Reshaping an antibody interface against a Dabb family protein

The starting design is an antibody Fv whose heavy and light chains sit against a largely helical face of a Dabb family protein from Nakamurella. All structures and outcomes here are computer predictions of binding, not measurements.

Target sequence: MIRHILLAQVPTESEKAMLQSFDDLRAVVDRLPGATGLAFGPSRSPEALERGFTHGLCIDFVDHDALKLYADDAEHRAIGQRIVGCALGGVDGLVVVDLELH

Starting design: VH: QVQLQESGPGLVKPSETLSLTCTVSGGSIEDHFLSWIRQPPGKGLEWIGYIYPLDVTRYNPSLKSRVTISVDTAKNQFSLNLNSVTAADTAVYYCARVDGEYDFTTGDPTSSAVWGQGTPVTVSS VL: DIVMTQSPLSLPVTPGEPASMSCRSSQSLLSRLGNNKLDWYLQKPGQSPQLLIYLASKRASGVSDRFSGSGSGTNFTLKISRVEAEDVGVYYCMQYLKIPPTFGPGTKVDIK

Co-folded model of the target and the binder:
């Protein structure tokens, strides 16, 4: 099981577009075998440790082959381009990790 | 091959609104940064602003109160409105389509930018 | 706003010889991920600007390997290994770390 996590620094001007882009990934996740559990939203952490990363999403993949299908998917790549453009400083406003779950 | 062409009036009276349109051919305007830049006579370049998908706009703070950038996806066009012009707004105006700096497939940096030919605009009585 | 400066403002060159020009920024252009958010453009006489170098050192597609960019932080250099007549024009550096993106005043390259 791989847990894909994206955290984003999102300027106020881009917030609506970013959340819509996250939601647009639902059609991709629903279509792809081995992809489940799309969830996303703003951080509501009381700990003040966000470091400007105010929004995030996660998706679960059954294995690396499923993650690869998502990574190579043309619709995902188009939405991903939009996500980068909505982030503060482009890719500089993103953190992406793929956690191997035990 | 993507080509951009500016169009609009070359002469605008002071206090009026400058309106320009950029027509894109040979490619799509969707999922790109669609920018306006200007160059006063004999001077350097000044970024005006851009529009990005889902109507995200960013403007030069020096112009923000007077500028609106909009898109017409059906016509494959985007536009600039600059209100309350003065002689200081006399310039060649360029439109540009800018690709992102990152390729999701390779994880490598990438960049491209296509500029229009530019259209001269004079603000005069 | 990040202020960009360039030197020299005028650079007379001889075809076949190397040329070099510099760009400085009022604050570091180095991003969190270690990328310098600096581009170089060439505006040939009567033409619109064209991208030469992005991220301080990467050549845009179709750009001759005679062009190279270097530098980091606040100091950047564009070099032409062997000047050709078609290299005449004004070279601008541009930062895009912060809104608004800002251009340098340009280095005008002319044949002697």
């Amino acid at each position: 099981m791989i847990r894909h996590i994206l955290l984003a620094q999102v300027p106020t001007e881009s917030e609506k577009a970013m959340l819509q882009s996250f939601d647009d990934l639902r059609a991709v996740v629903d279509r792809l075998p081995g992809a489940t559990g799309l969830a996303f939203g703003p951080s509501r952490s009381p700990e003040a440790l966000e470091r400007g990363f105010t929004h995030g999403l996660c998706i679960d993949f059954v294995d690396h082959d499923a993650l690869k299908l998502y990574a190579d998917d043309a619709e995902h790549r188009a939405i991903g381009q939009r996500i980068v453009g909505c982030a503060l400083g482009g890719v500089d406003g993103l953190v992406v990790v793929d956690l191997e779950l035990h | 091959q993507v080509q951009l062409q500016e169009s609009g009036p070359g002469l605008v009276k002071p206090s009026e609104t400058l309106s320009l349109t950029c027509t894109v051919s040979g490619g799509s305007i969707e999922d790109h940064f669609l920018s306006w830049i200007r160059q006063p006579p004999g001077k350097g370049l000044e970024w005006i602003g851009y529009i990005y998908p889902l109507d995200v706009t960013r403007y030069n703070p020096s112009l923000k109160s007077r500028v609106t950038i909009s898109v017409d996806t059906a016509k494959n066009q985007f536009s600039l409105n600059l209100n309350s012009v003065t002689a200081a707004d006399t310039a060649v105006y360029y439109c540009a389509r800018v690709d992102g700096e990152y390729d999701f497939t390779t994880g490598d940096p990438t960049s491209s930018a296509v500029w229009g030919q530019g259209t001269p605009v004079t603000v005069s009585s | 706003d990040i202020v960009m400066t360039q030197s020299p403002l005028s650079l007379p060159v001889t075809p076949g010889e190397p040329a070099s020009m510099s760009c400085r920024s009022s604050q570091s252009l180095l991003s969190r991920l270690g990328n310098n958010k600096l581009d170089w453009y060439l505006q040939k006489p009567g033409q619109s600007p064209q991208l030469l170098i992005y991220l301080a050192s990467k050549r845009a597609s179709g750009v001759s390997d005679r062009f190279s960019g270097s530098g980091s932080g606040t100091n950047f250099t564009l070099k032409i290994s062997r000047v050709e007549a078609e290299d005449v024009g004004v070279y601008y550096c541009m930062q895009y770390l912060k809104i608004p993106p800002t251009f340098g005043p340009g280095t005008k390259v002319d044949i002697k």

Numbering runs sequentially along each chain. Heavy-chain CDR-H1 and CDR-H2 cover the target's E13, S14, A17, Q20, Q81, R82 and G85, while CDR-H3 reaches its R77, G80, Q81, V84 and V91. Light-chain CDR-L1 gathers around target D92. Each variant is built on, and compared with, the best design so far, called the parent.

1. Problem: Heavy-chain F104 packs against target G80, Q81 and V84. What does F104E do?

Solution: The variant ranks lower. Glutamate only grazes target R77, and the packing is gone. A flat, nonpolar ring probably suits the surface over a helical glycine better than a charged side chain does.

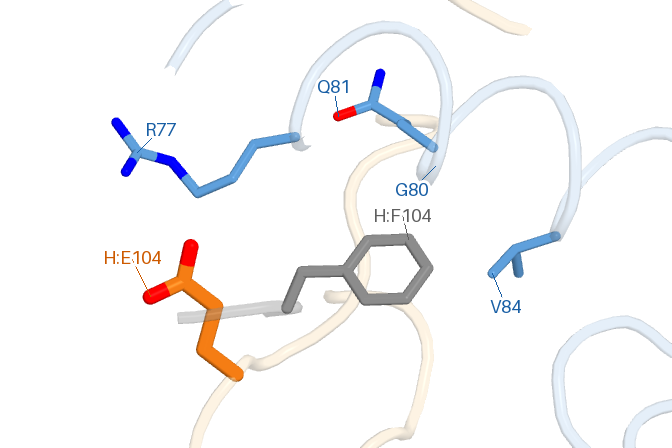
Heavy-chain F104E near target R77, G80, Q81 and V84, with the old side chain gray, the new one orange and target residues blue. Throughout, dashed lines are the polar contacts of just the one model drawn; the discussion ignores those that don't recur across predictions.

2. Problem: Heavy-chain R58 lies against target E13, heavy-chain Y102 rests on target V91, and heavy-chain E101 has no steady contact. How do R58S, E101S and Y102I fare together?

Solution: This variant ranks far worse, and the model cannot place it reliably. Shrinking both contacting side chains may remove too much support, but no substitution can be singled out.

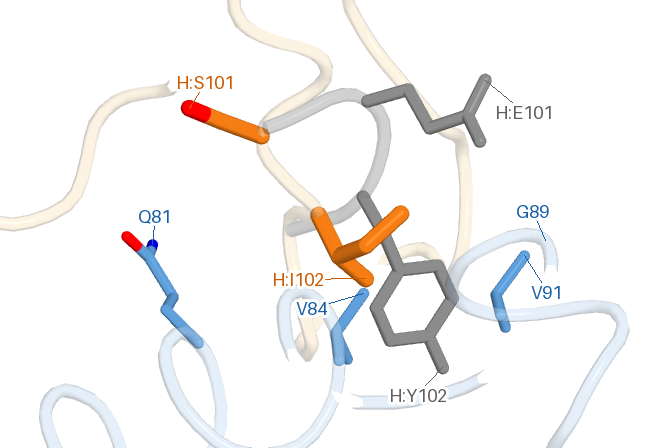
Heavy-chain Y102I and E101S with target Q81, V84, G89 and V91.

3. Problem: Heavy-chain D31 brushes target A78, Q81 and R82. Light-chain S31 and L33 hydrogen-bond to target D92, the latter through its backbone, and L33 packs on target V91 and D92. What follows from heavy-chain D31E with light-chain S31D and L33P?

Solution: The modelled interaction gets weaker. Heavy-chain E31 gains a salt bridge to target R82, but light-chain D31 puts a negative charge beside target D92. Proline, lacking an amide hydrogen, loses the backbone bond, and light-chain K37 loses its salt bridge to D92. Those costs probably outweigh the gains.

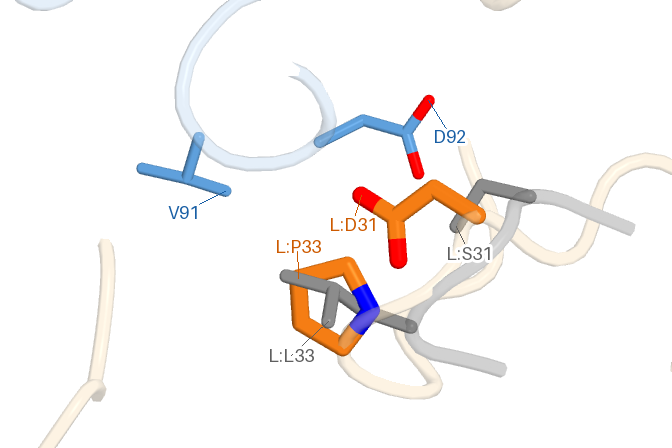
Light-chain L33P and S31D beside target V91 and D92.

4. Problem: Heavy-chain F33 covers target G85, heavy-chain L54 meets target A17, Q20 and R82, and heavy-chain F104 lies over target G80, Q81 and V84. What happens with F33W, L54V and F104Y?

Solution: The combination ranks much lower and yields no dependable pose. The larger rings may crowd the helix, or valine may reach too little of it; the causes cannot be separated.

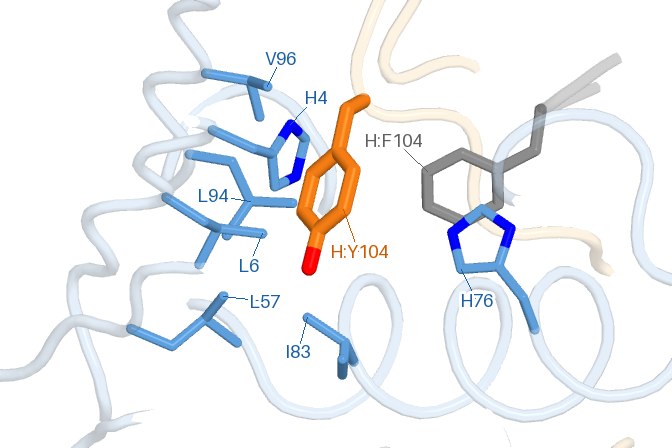
Heavy-chain F104Y laid onto the parent's pose, with target H4, L6, L57, H76, I83, L94 and V96.

5. Problem: Heavy-chain P53, in CDR-H2, packs against target R82. What is the effect of P53L?

Solution: It is predicted to stabilize the complex, and this variant becomes the parent. Leucine still packs on target R82. Heavy-chain V56 gains contact with target E13, and light-chain S31 with target D92, while heavy-chain Y52 releases target Q81 and R82 and heavy-chain L54 leaves target A17. Replacing the rigid proline may let the loop resettle, though the contacts alone do not explain the gain.

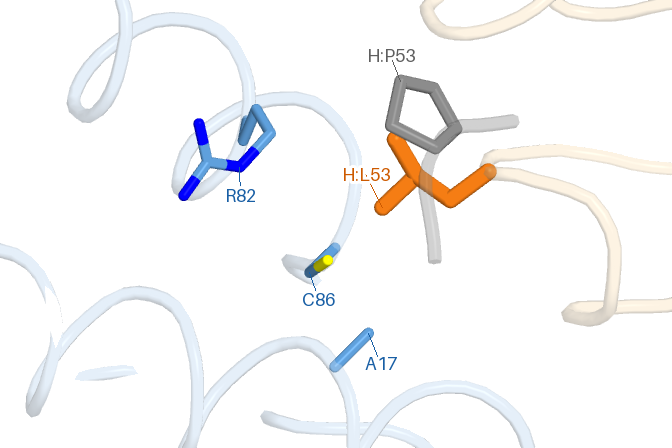
Heavy-chain P53L among target A17, R82 and C86.

6. Problem: In the new parent, heavy-chain Y102 packs on target V91 and bonds through its backbone to target Q81. Heavy-chain T105 has no steady contact, and light-chain L33 sits on target V91 and D92. How does heavy-chain Y102F and T105D plus light-chain L33R compare?

Solution: It ranks far worse. Heavy-chain F102 keeps the tyrosine's contacts, and heavy-chain D105 forms a salt bridge with target R77. Light-chain R33 lacks leucine's backbone bond to target D92, and light-chain R32 trades a bond to target L94 for packing on target F53. These shifts do not clearly account for so large a drop.

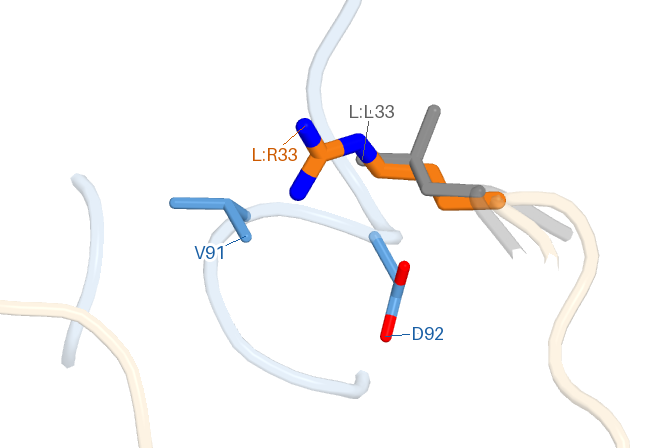
Light-chain L33R next to target V91 and D92.

7. Problem: Heavy-chain T105 and P109 make no lasting contact, while light-chain L33 touches target V91 and D92. What about heavy-chain T105D and P109I with light-chain L33R?

Solution: The modelled interaction gets stronger, and all three substitutions pass into the new parent. Heavy-chain D105 pairs with target R77 despite the like charge of nearby target D72, and heavy-chain I109 skims target V91. Light-chain R33 keeps both the packing and the backbone bond to target D92, although light-chain R32 loses its bonds to the target backbone. Charge complementarity may contribute, but variant 6 shares T105D and L33R, so their effect evidently depends on context.

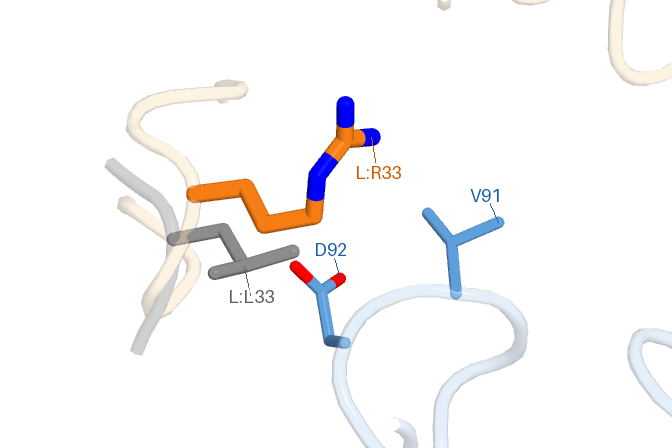
Light-chain L33R with target V91 and D92.

8. Problem: Heavy-chain Y52 rests on target G85, heavy-chain E101 grazes target Q81, and heavy-chain Y102 contacts target Q81 and V91. What comes of Y52F, E101L and Y102F?

Solution: The ranking is about the same, so the parent stays. Both phenylalanines keep the tyrosines' contacts, heavy-chain L101 packs on target Q81, and heavy-chain D31 meets target R82. The hydroxyls seem dispensable here, which makes Y102F alone an unconvincing explanation for variant 6.

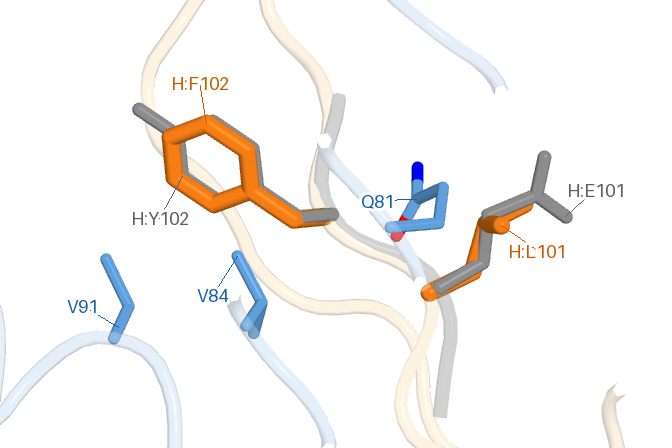
Heavy-chain Y102F and E101L near target Q81, V84 and V91.

9. Problem: Heavy-chain F33 covers target G85, light-chain R33 holds target V91 and D92, and light-chain K37 bonds to the target's G89 backbone and D92 carboxylate. How do heavy-chain F33T and light-chain R33D and K37H perform?

Solution: Together they are predicted to destabilize the complex substantially. Heavy-chain T33 loses steady contact, light-chain H37 only brushes target G89, and light-chain D33 brings like charge to target D92. Light-chain S31 also loses its bond to D92. Light-chain R32 picks up a salt bridge there, apparently too little to offset the lost packing and added repulsion.

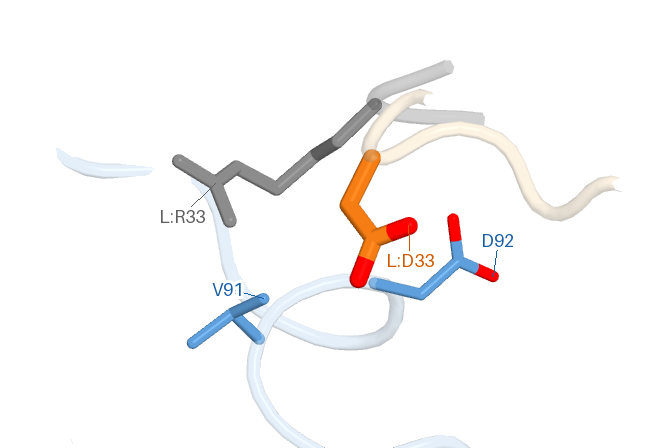
Light-chain R33D beside target V91 and D92.

10. Problem: Heavy-chain R58 and D105 form salt bridges with target E13 and R77, respectively, and light-chain S31 hydrogen-bonds to target D92. What results from heavy-chain R58Y and D105Y with light-chain S31N?

Solution: The variant ranks much lower. The tyrosines pack on the same partners, heavy-chain Y105 bonds to target D72, and light-chain N31 keeps serine's contacts. Both salt bridges vanish, however, suggesting that packing is a poor replacement for charge pairing here.

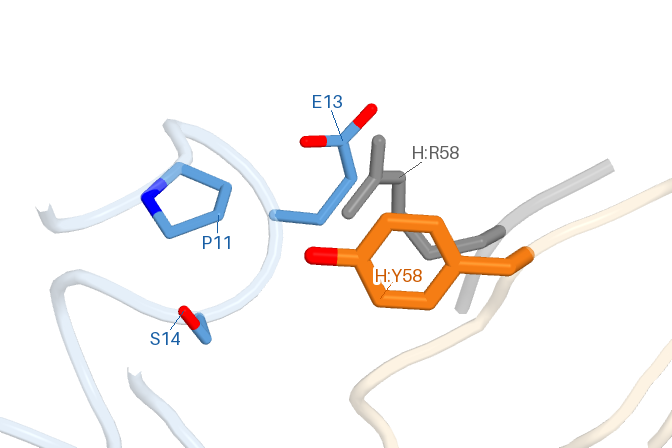
Heavy-chain R58Y near target P11, E13 and S14.

11. Problem: Heavy-chain Y52, V56 and R58 meet target G85, S14 and E13, respectively. What do Y52W, V56H and R58Q do?

Solution: The set is expected to hurt considerably, and no trustworthy pose emerges. Extra bulk in CDR-H2 and the loss of positive charge opposite target E13 are both plausible causes.

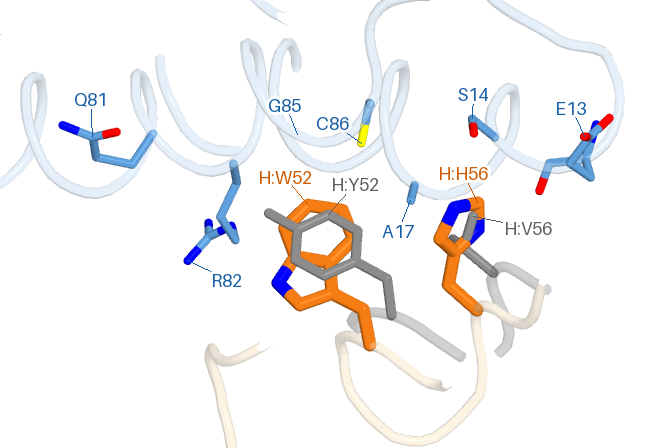
Heavy-chain Y52W and V56H with target E13, S14, A17, Q81, R82, G85 and C86.

12. Problem: Heavy-chain D105 sits between an opposite charge, target R77, and a like charge, target D72. How does D105L fare?

Solution: It ranks worse. Leucine packs on target R77, and heavy-chain F104 gains contact with target V84, but the salt bridge is lost. This lone substitution suggests that attraction to R77 outweighs repulsion from D72.

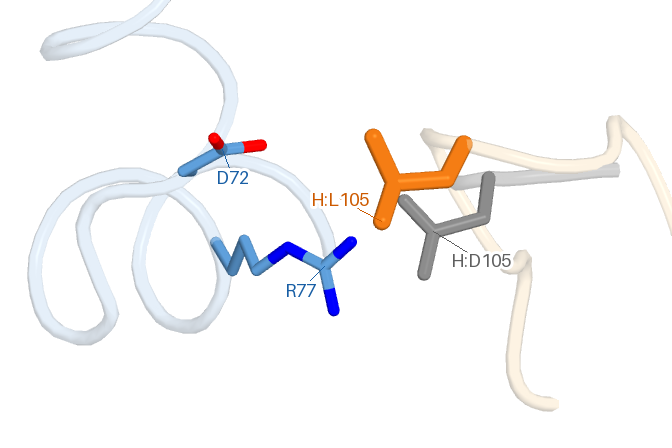
Heavy-chain D105L with target D72 and R77.

13. Problem: Heavy-chain E101 makes only glancing contact with target Q81. What does E101L do alone?

Solution: The ranking is essentially unchanged, and the substitution is not kept. Leucine is just as loosely engaged with target Q81, so this position probably contributes little, consistent with variant 8.

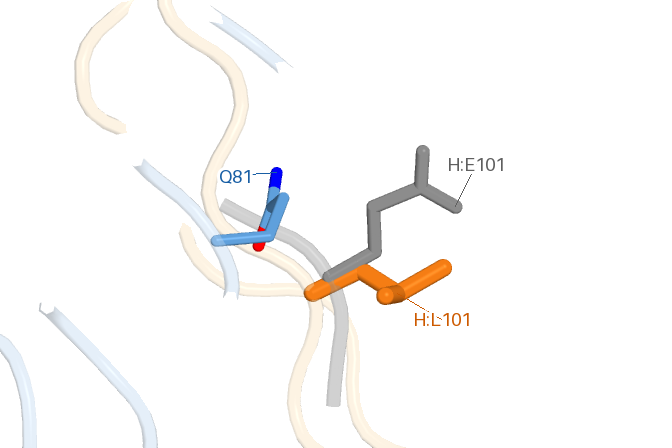
Heavy-chain E101L near target Q81.

14. Problem: Heavy-chain Y102 contacts target Q81 and V91, heavy-chain D105 pairs with target R77, and light-chain S31 bonds to target D92. What happens with heavy-chain Y102T and D105Y plus light-chain S31T?

Solution: The modelled interaction gets much weaker. Both threonines retain the earlier contacts, and light-chain R33 gains a salt bridge to target D92. Heavy-chain Y105 leaves target R77 for A71 and D72. Losing that charge pair probably matters, as may the smaller surface of heavy-chain T102.

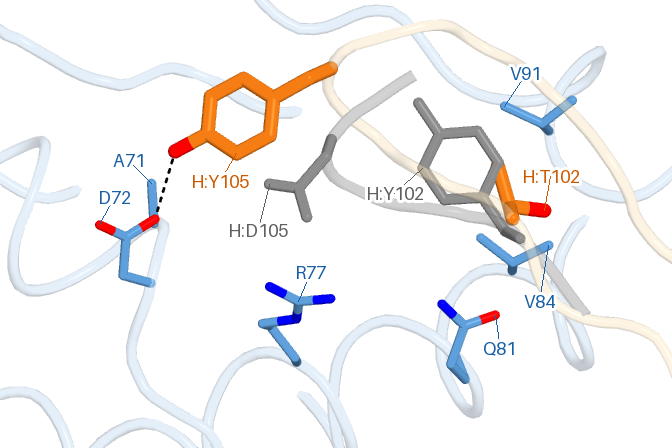
Heavy-chain Y102T and D105Y with target A71, D72, R77, Q81, V84 and V91.

15. Problem: Heavy-chain Y52 packs on target G85, heavy-chain G100 brushes target Q81, and heavy-chain D105 pairs with target R77. How do Y52N, G100Q and D105E compare?

Solution: They rank far lower, with the binder's placement left uncertain. Glutamate preserves the charge, but its extra length, the missing ring or a side chain replacing glycine could each disturb the fit.

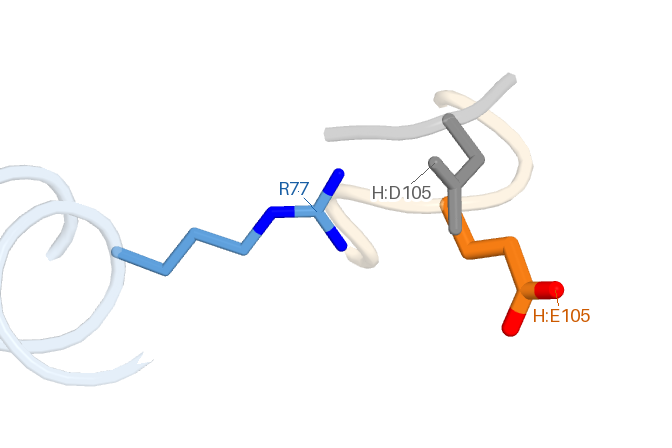
Heavy-chain D105E laid onto the parent's pose, beside target R77.

The best design is variant 7, carrying heavy-chain P53L, T105D and P109I and light-chain L33R. It ranks far better than the start, and its predicted interface is moderately confident.

Final design: VH: QVQLQESGPGLVKPSETLSLTCTVSGGSIEDHFLSWIRQPPGKGLEWIGYIYLLDVTRYNPSLKSRVTISVDTAKNQFSLNLNSVTAADTAVYYCARVDGEYDFDTGDITSSAVWGQGTPVTVSS VL: DIVMTQSPLSLPVTPGEPASMSCRSSQSLLSRRGNNKLDWYLQKPGQSPQLLIYLASKRASGVSDRFSGSGSGTNFTLKISRVEAEDVGVYYCMQYLKIPPTFGPGTKVDIK

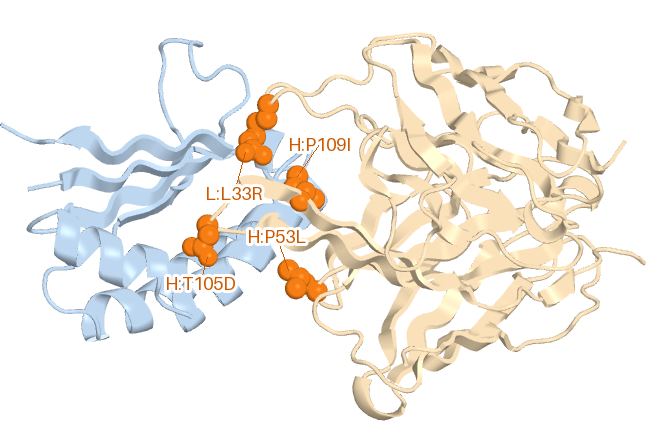
The final complex, with the target pale blue, the binder pale orange and side chains that differ from the start as orange spheres.

The predictions favor aromatic rings against the target's nonpolar patches: heavy-chain F33 and Y52 over G85, F104 over G80 and Q81, and Y102 on V91. Phenylalanine appears acceptable for either tyrosine. They also favor heavy-chain leucine 53 against target R82, and complementary charges, with heavy-chain D105 facing target R77 and heavy-chain R58 facing target E13. Around target D92, they favor donors and positive charge: light-chain S31, K37 and R33 with its backbone amide free.

The predictions argue against glutamate at heavy-chain 104 and against trading away the salt bridge to target R77. With less certainty, since these changes come in groups, they disfavor acids or proline beside target D92, removing heavy-chain R58, and markedly shrinking or enlarging the contacting rings.